# Substitutions in a nanobody against ribosomal protein bS20

The starting design was a 120-residue nanobody that sat with all three CDRs against a largely helical face of bS20, a protein of the bacterial small ribosomal subunit.

Target: MAHSKSAKKRIRQNEKRRLHNKALRSAAKTAIKKVMSAIEEGNLEEAKKLLPYAQKKIDKACKRNVIHKNNGARKKSRLYRLVQSISESKEES

Starting design: QVQLQESGGGLVQAGGSLRLSCAASGSNGRFLREDWDRQAPGKQRELVATIYRRGTTKYADSVKGRFTISRDNAKNTVYLQMNSLKPEDTAVYYCNALVQYEDLGPTEYWGQGTQVTVSS

Predicted structure:
Amino acid sequence: MAHSKSAKKRIRQNEKRRLHNKALRSAAKTAIKKVMSAIEEGNLEEAKKLLPYAQKKIDKACKRNVIHKNNGARKKSRLYRLVQSISESKEES
Amino acid sequence: QVQLQESGGGLVQAGGSLRLSCAASGSNGRFLREDWDRQAPGKQRELVATIYRRGTTKYADSVKGRFTISRDNAKNTVYLQMNSLKPEDTAVYYCNALVQYEDLGPTEYWGQGTQVTVSS
Repeated sequence: MAHSKSAKKRIRQNEKRRLHNKALRSAAKTAIKKVMSAIEEGNLEEAKKLLPYAQKKIDKACKRNVIHKNNGARKKSRLYRLVQSISESKEES
Repeated sequence: QVQLQESGGGLVQAGGSLRLSCAASGSNGRFLREDWDRQAPGKQRELVATIYRRGTTKYADSVKGRFTISRDNAKNTVYLQMNSLKPEDTAVYYCNALVQYEDLGPTEYWGQGTQVTVSS
């Protein structure tokens, strides 16, 4: 018969990993949403400030394979271009 | 693809008013902001007014208190109400929109422009 302690330890480790991965995914999603909200309000300084934080959270999720790194790269590129586009249109003349 | 069509330009006497319209068609993207820009002959293009998706508006100092940008989401139309017009407001006025698509980067669209001429 399988050892009961070994099975319980495996369940706890799997749940800890699941919660950690959920937290990484949620942190990246929340950071992206904050950048988008600042962009949609026209708060350019806030969007510029939040961009590196969102990039860091996306990178962390990619490092842990919670987000595929090709998808992570696309998300970062999209956010960067959005912040640049809204800033350049306002300040470029 | 988004198409922007300006209307409402024309000749007006100083002190008069005009309302410009910019109708958008052909898009299922997310409009992040719309602008009115203007360009007088021999001058650089100038940002006149901006409206963001969440309703925040911004204006060039030269038009504050005289011009009002607004949006009718039901008609996909942005307006520029221009009051107390001056000869220095004479220019071609351009509508511009920044549109976000699901899997593409943001795309900027321009109208062809409408002439506003303010006579003394």

With each chain numbered sequentially, not by an antibody scheme, CDR2 lay over the target's Glu40, Glu41 and Gly42, and CDR3 ran along its Arg78, Arg81, Leu82 and Ser85. CDR1 reached the target's Glu40 and Ser89. All structures and binding effects here are a prediction model's estimates, and none was measured. Each mutant was made from, and compared with, the working design, meaning the best one so far.

## R33M

The binder's Arg33, in CDR1, hydrogen-bonded to the target's Ser89. Methionine was predicted to diminish binding greatly, and the mutant could not be placed reliably. Methionine has similar length but no side-chain hydrogen-bond donor, so arginine's polar tip probably mattered.

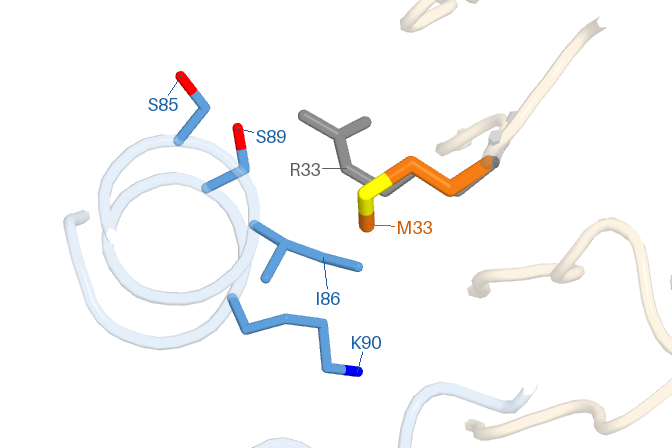
R33M overlaid on the earlier pose near the target's Ser85, Ile86, Ser89 and Lys90, with the old side chain gray, the new one orange and target residues blue. These views use one predicted model apiece and draw its polar contacts as dashes; a bond that most other predictions lack is treated as absent in the text.

## R53L

In CDR2, Arg53 rested against the target's Glu40, and their backbones shared a hydrogen bond. Predicted affinity was higher with leucine, and this mutant became the working design. Both contacts survived, and the binder's Asp37 gained a salt bridge to the target's Lys90. Arg53 had formed no salt bridge, so its charge was presumably expendable, though the local contacts did not explain the gain.

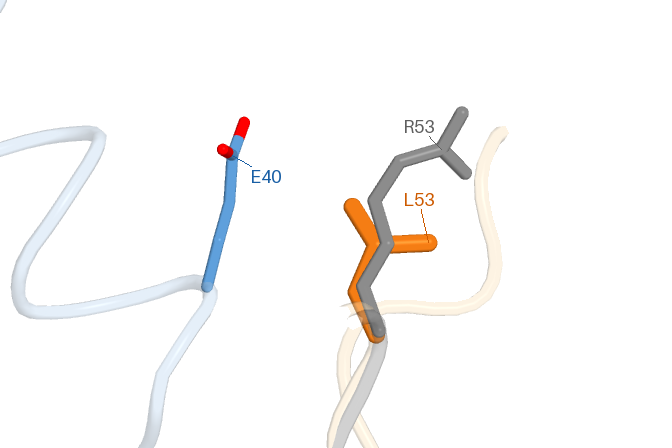
R53L beside the target's Glu40.

## L53Y

Leu53, still against the target's Glu40, was next replaced by tyrosine. Predicted binding was essentially unchanged, and leucine stayed. Tyrosine made the same contacts, suggesting that this position worked through its backbone and accepted uncharged side chains of quite different shapes.

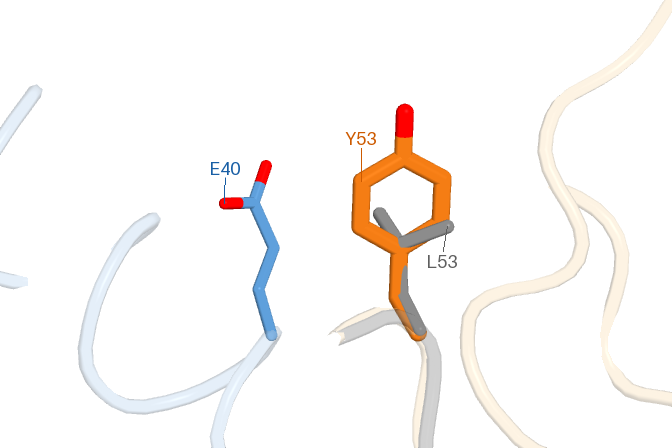
L53Y next to the target's Glu40.

## R54Y

Arg54 of CDR2 lay across the target's Glu40 and Glu41, with a salt bridge and a backbone hydrogen bond to Glu40. Tyrosine gave much lower predicted affinity, and the model found no convincing arrangement. The ring offered bulk but probably could not replace a positive charge against these carboxylates.

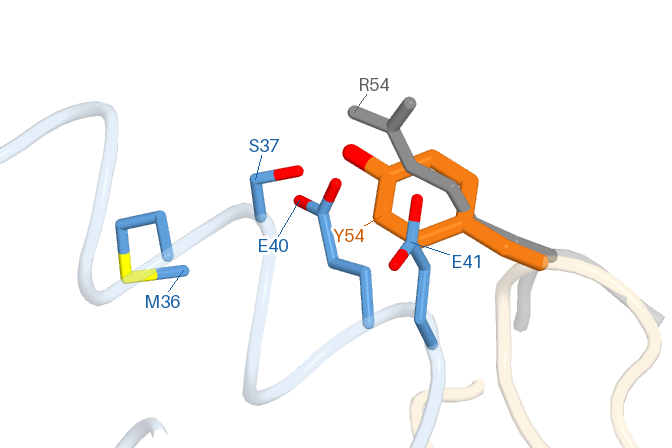
R54Y overlaid on the earlier pose, with the target's Met36, Ser37, Glu40 and Glu41.

## Y52S

The binder's Tyr52, also in CDR2, nestled against the target's Glu41, Gly42 and Ile86. Serine was predicted to diminish binding sharply, leaving the docking uncertain. It kept a hydroxyl but likely lacked the surface to span these two stretches of the target.

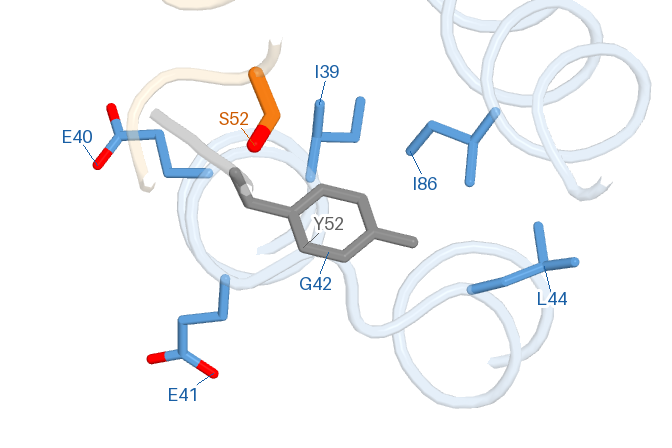
Y52S among the target's Ile39, Glu40, Glu41, Gly42, Leu44 and Ile86.

## R54N

Arg54, the partner of the target's Glu40 and Glu41, was changed to asparagine. Predicted affinity was far lower, with no dependable binding mode. Asparagine can donate hydrogen bonds but, like tyrosine, is neutral, which again pointed to the salt bridge.

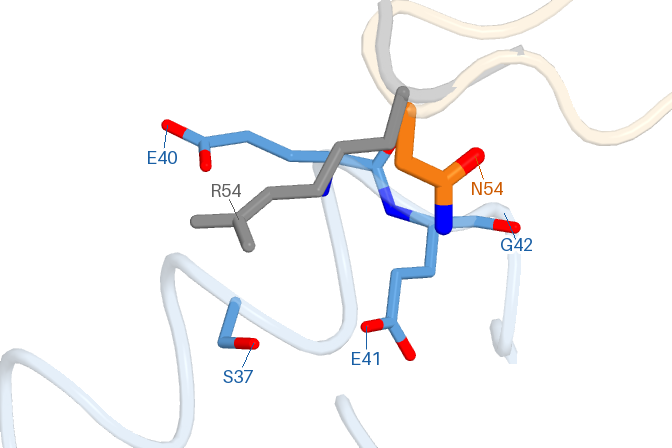
R54N superimposed on the earlier pose by the target's Ser37, Glu40, Glu41 and Gly42.

## Y52R

Arginine replaced the Tyr52 ring that touched the target's Glu41, Gly42 and Ile86. The substitution was predicted to diminish binding severely, and the complex was poorly defined. Length and a charge complementary to Glu41 were apparently no substitute for a broad, flat ring.

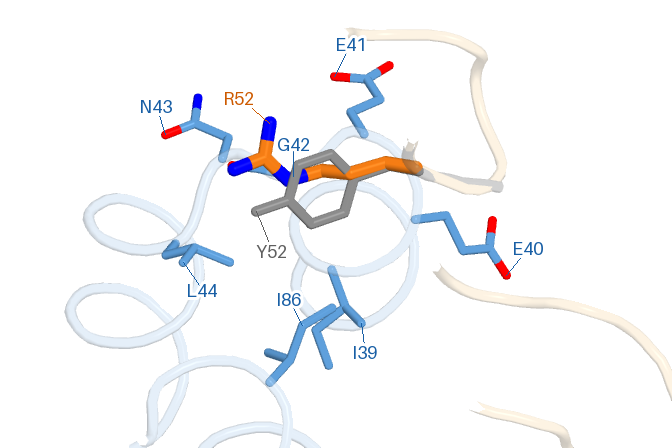
Y52R overlaid on the earlier pose near the target's Glu41, Gly42 and Ile86.

## L32D

Leu32 in CDR1 only grazed the target's Ile39, Leu82 and Ile86. With aspartate, predicted affinity was much lower and the nanobody's placement was unclear. Light as those contacts were, all were hydrophobic, and stripping water from a carboxylate there would probably be costly.

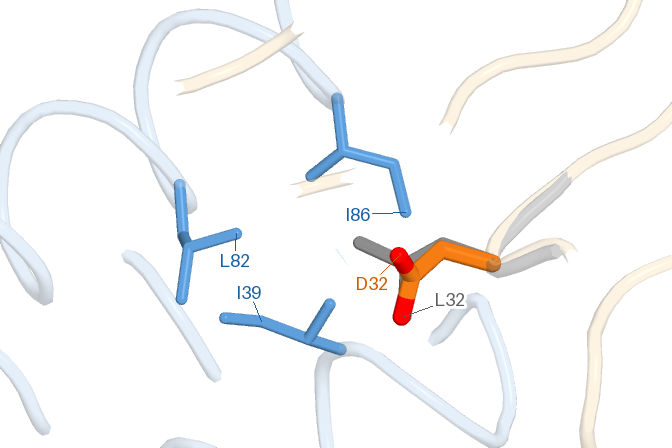
L32D superimposed on the earlier pose, facing the target's Ile39, Leu82 and Ile86.

## L98I

Leu98 of CDR3 leaned on the target's Ser85 and Ile86. Isoleucine left predicted binding about level and was not kept. It merely brushed Ser85, and the binder's Asp35 lost its packing against the target's Lys90, while Arg33 gained a hydrogen bond to the target's Ser87 backbone. These changes may have offset each other.

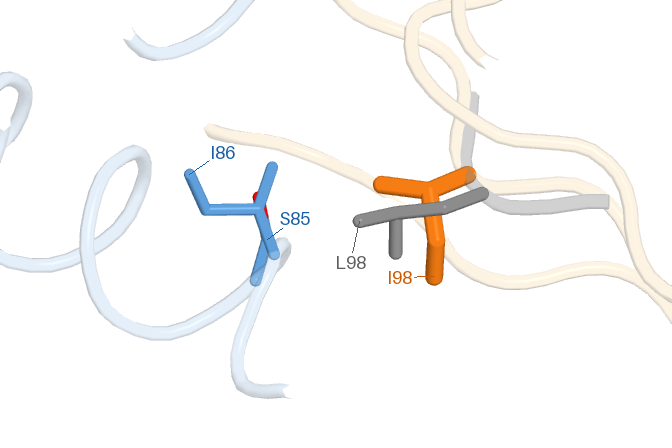
L98I with the target's Ser85 and Ile86.

## Y52N

Tyr52, bridging the target's Glu41 and Gly42 to Ile86, was exchanged for asparagine. Predicted affinity was again far lower, without a trustworthy pose. Serine, arginine and asparagine all lack the aromatic ring, making its loss the simplest shared explanation.

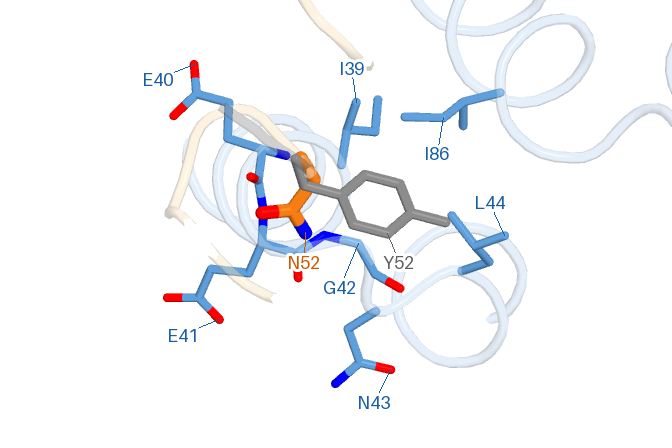
Y52N overlaid on the earlier pose beside the target's Glu41, Gly42 and Ile86.

## E108R

Glu108, late in CDR3, lay against the target's Lys90. Reversing its charge was predicted to boost binding, and the substitution joined R53L in the working design. Arg108 still touched Lys90, now bringing like charges together. That would ordinarily be unfavorable, so the contacts did not account for the result.

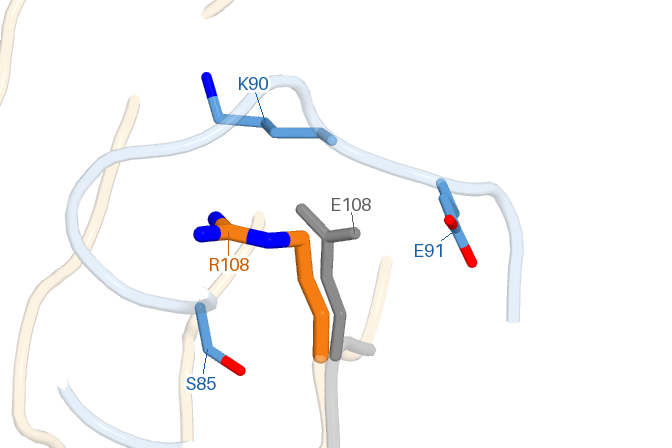
E108R near the target's Ser85, Lys90 and Glu91.

## P106H

Pro106 in CDR3 sat on the target's Leu82 and Ser85. Histidine gave higher predicted affinity and was carried forward. The nanobody shifted, putting His106 against the target's Arg81 and Leu82. The binder's Asp103 gained salt bridges to the target's Arg74 and Lys75, and Leu32 settled against the target's Met36.

Meanwhile, the target's Lys90 lost its salt bridges to the binder's Asp35 and Asp37, along with its potentially repulsive closeness to Arg33. Removing proline's backbone constraint may have let CDR3 fit the helix better, so the gain need not have come from the histidine ring itself.

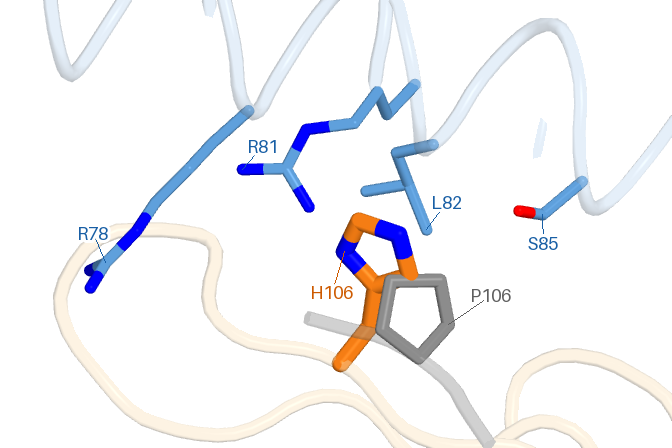
P106H alongside the target's Arg78, Arg81, Leu82 and Ser85.

## G105E

Neighboring Gly105 made only glancing contact with the target's Arg78. Glutamate made little difference to predicted affinity, so glycine remained. Glu105 lay against Arg78, but the binder's Asp103 lost its salt bridge to the target's Arg74, perhaps trading one interaction for another.

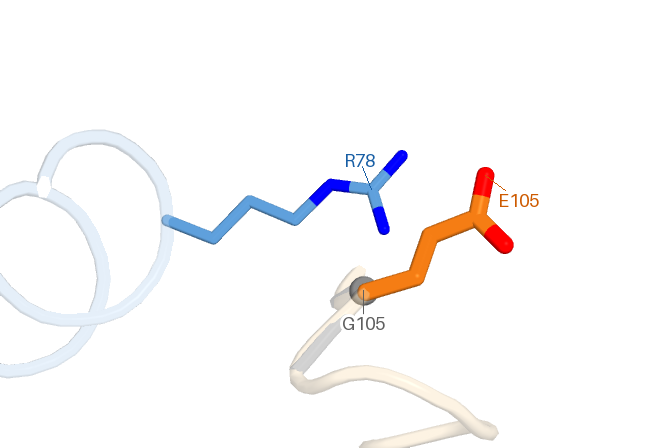
G105E by the target's Arg78.

## K58E

Lys58 of CDR2 hydrogen-bonded to the backbone of the target's Gly42. Predicted binding held steady with glutamate, and lysine was retained. Glu58 scarcely reached Gly42, suggesting that the hydrogen bond contributed little.

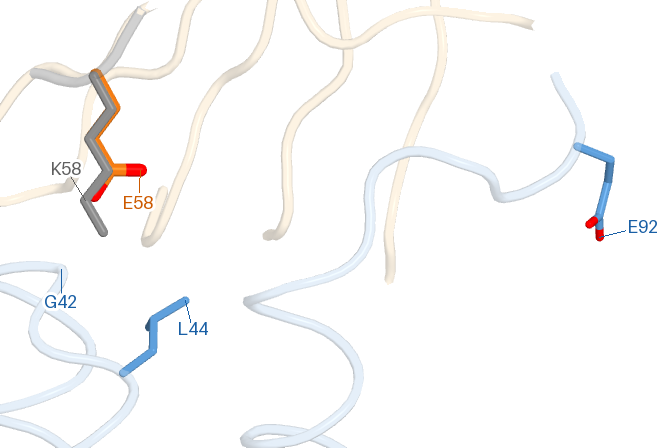
K58E near the target's Gly42, Leu44 and Glu92.

## Q100L

In the shifted pose, Gln100 of CDR3 touched the target's Met36. Leucine had no clear effect on predicted affinity and was not adopted. It made the same contact, which presumably needed some side-chain bulk more than a particular polarity.

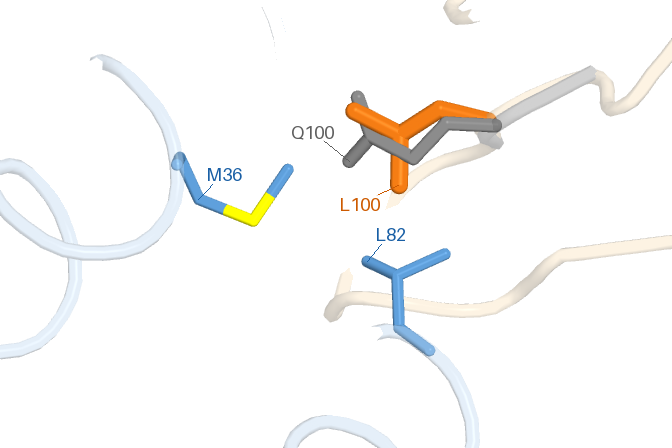
Q100L with the target's Met36 and Leu82.

## Y59F

Tyr59 in CDR2 had no consistent contact with the target. Predicted affinity was similar with phenylalanine, and the working design stood. Phe59 also stayed clear of the interface, so the missing hydroxyl probably had no part in binding.

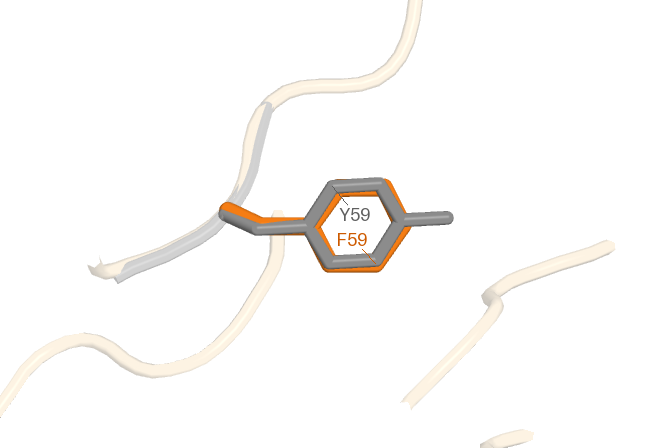
Y59F, with no target residue close enough to draw.

## The resulting design

The best design carried R53L + P106H + E108R. Its predicted affinity was much higher than the starting design's, although confidence in the modelled interface was only moderate.

Final design: QVQLQESGGGLVQAGGSLRLSCAASGSNGRFLREDWDRQAPGKQRELVATIYLRGTTKYADSVKGRFTISRDNAKNTVYLQMNSLKPEDTAVYYCNALVQYEDLGHTRYWGQGTQVTVSS

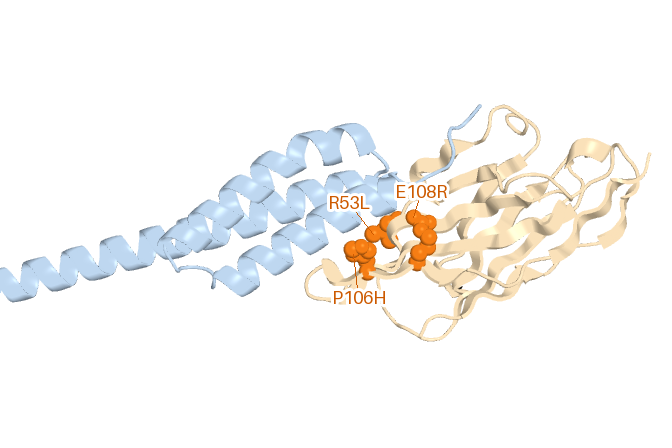
The final complex, with the target pale blue, the binder pale orange and side chains that differ from the start as orange spheres.

## What the target wants

The predictions favored an aromatic ring at binder position 52, spanning the target's Glu41, Gly42 and Ile86, and arginine at 54, paired with its Glu40 and Glu41. They also favored hydrophobic Leu32 against the target's Met36, Ile39 and Leu82, and Arg33, which ended up hydrogen-bonded to the target's Ile86 backbone.

In CDR3, histidine was preferred to proline at 106, and arginine to glutamate at 108, where it finally hydrogen-bonded to the target's Ser85 backbone. Asp103 met the target's basic Arg74, Lys75 and Arg78, while Leu104 covered its Ile32, Met36 and Leu79. Those two binder residues were never varied, nor was Arg30, salt-bridged to the target's Glu40, so their importance remained an inference.

Position 53 did better with leucine or tyrosine than arginine, and 58, 59, 98, 100 and 105 tolerated the substitutions tried. The predictions argued most strongly against losing the ring at 52, removing the positive charge at 33 or 54, or putting an acid at 32.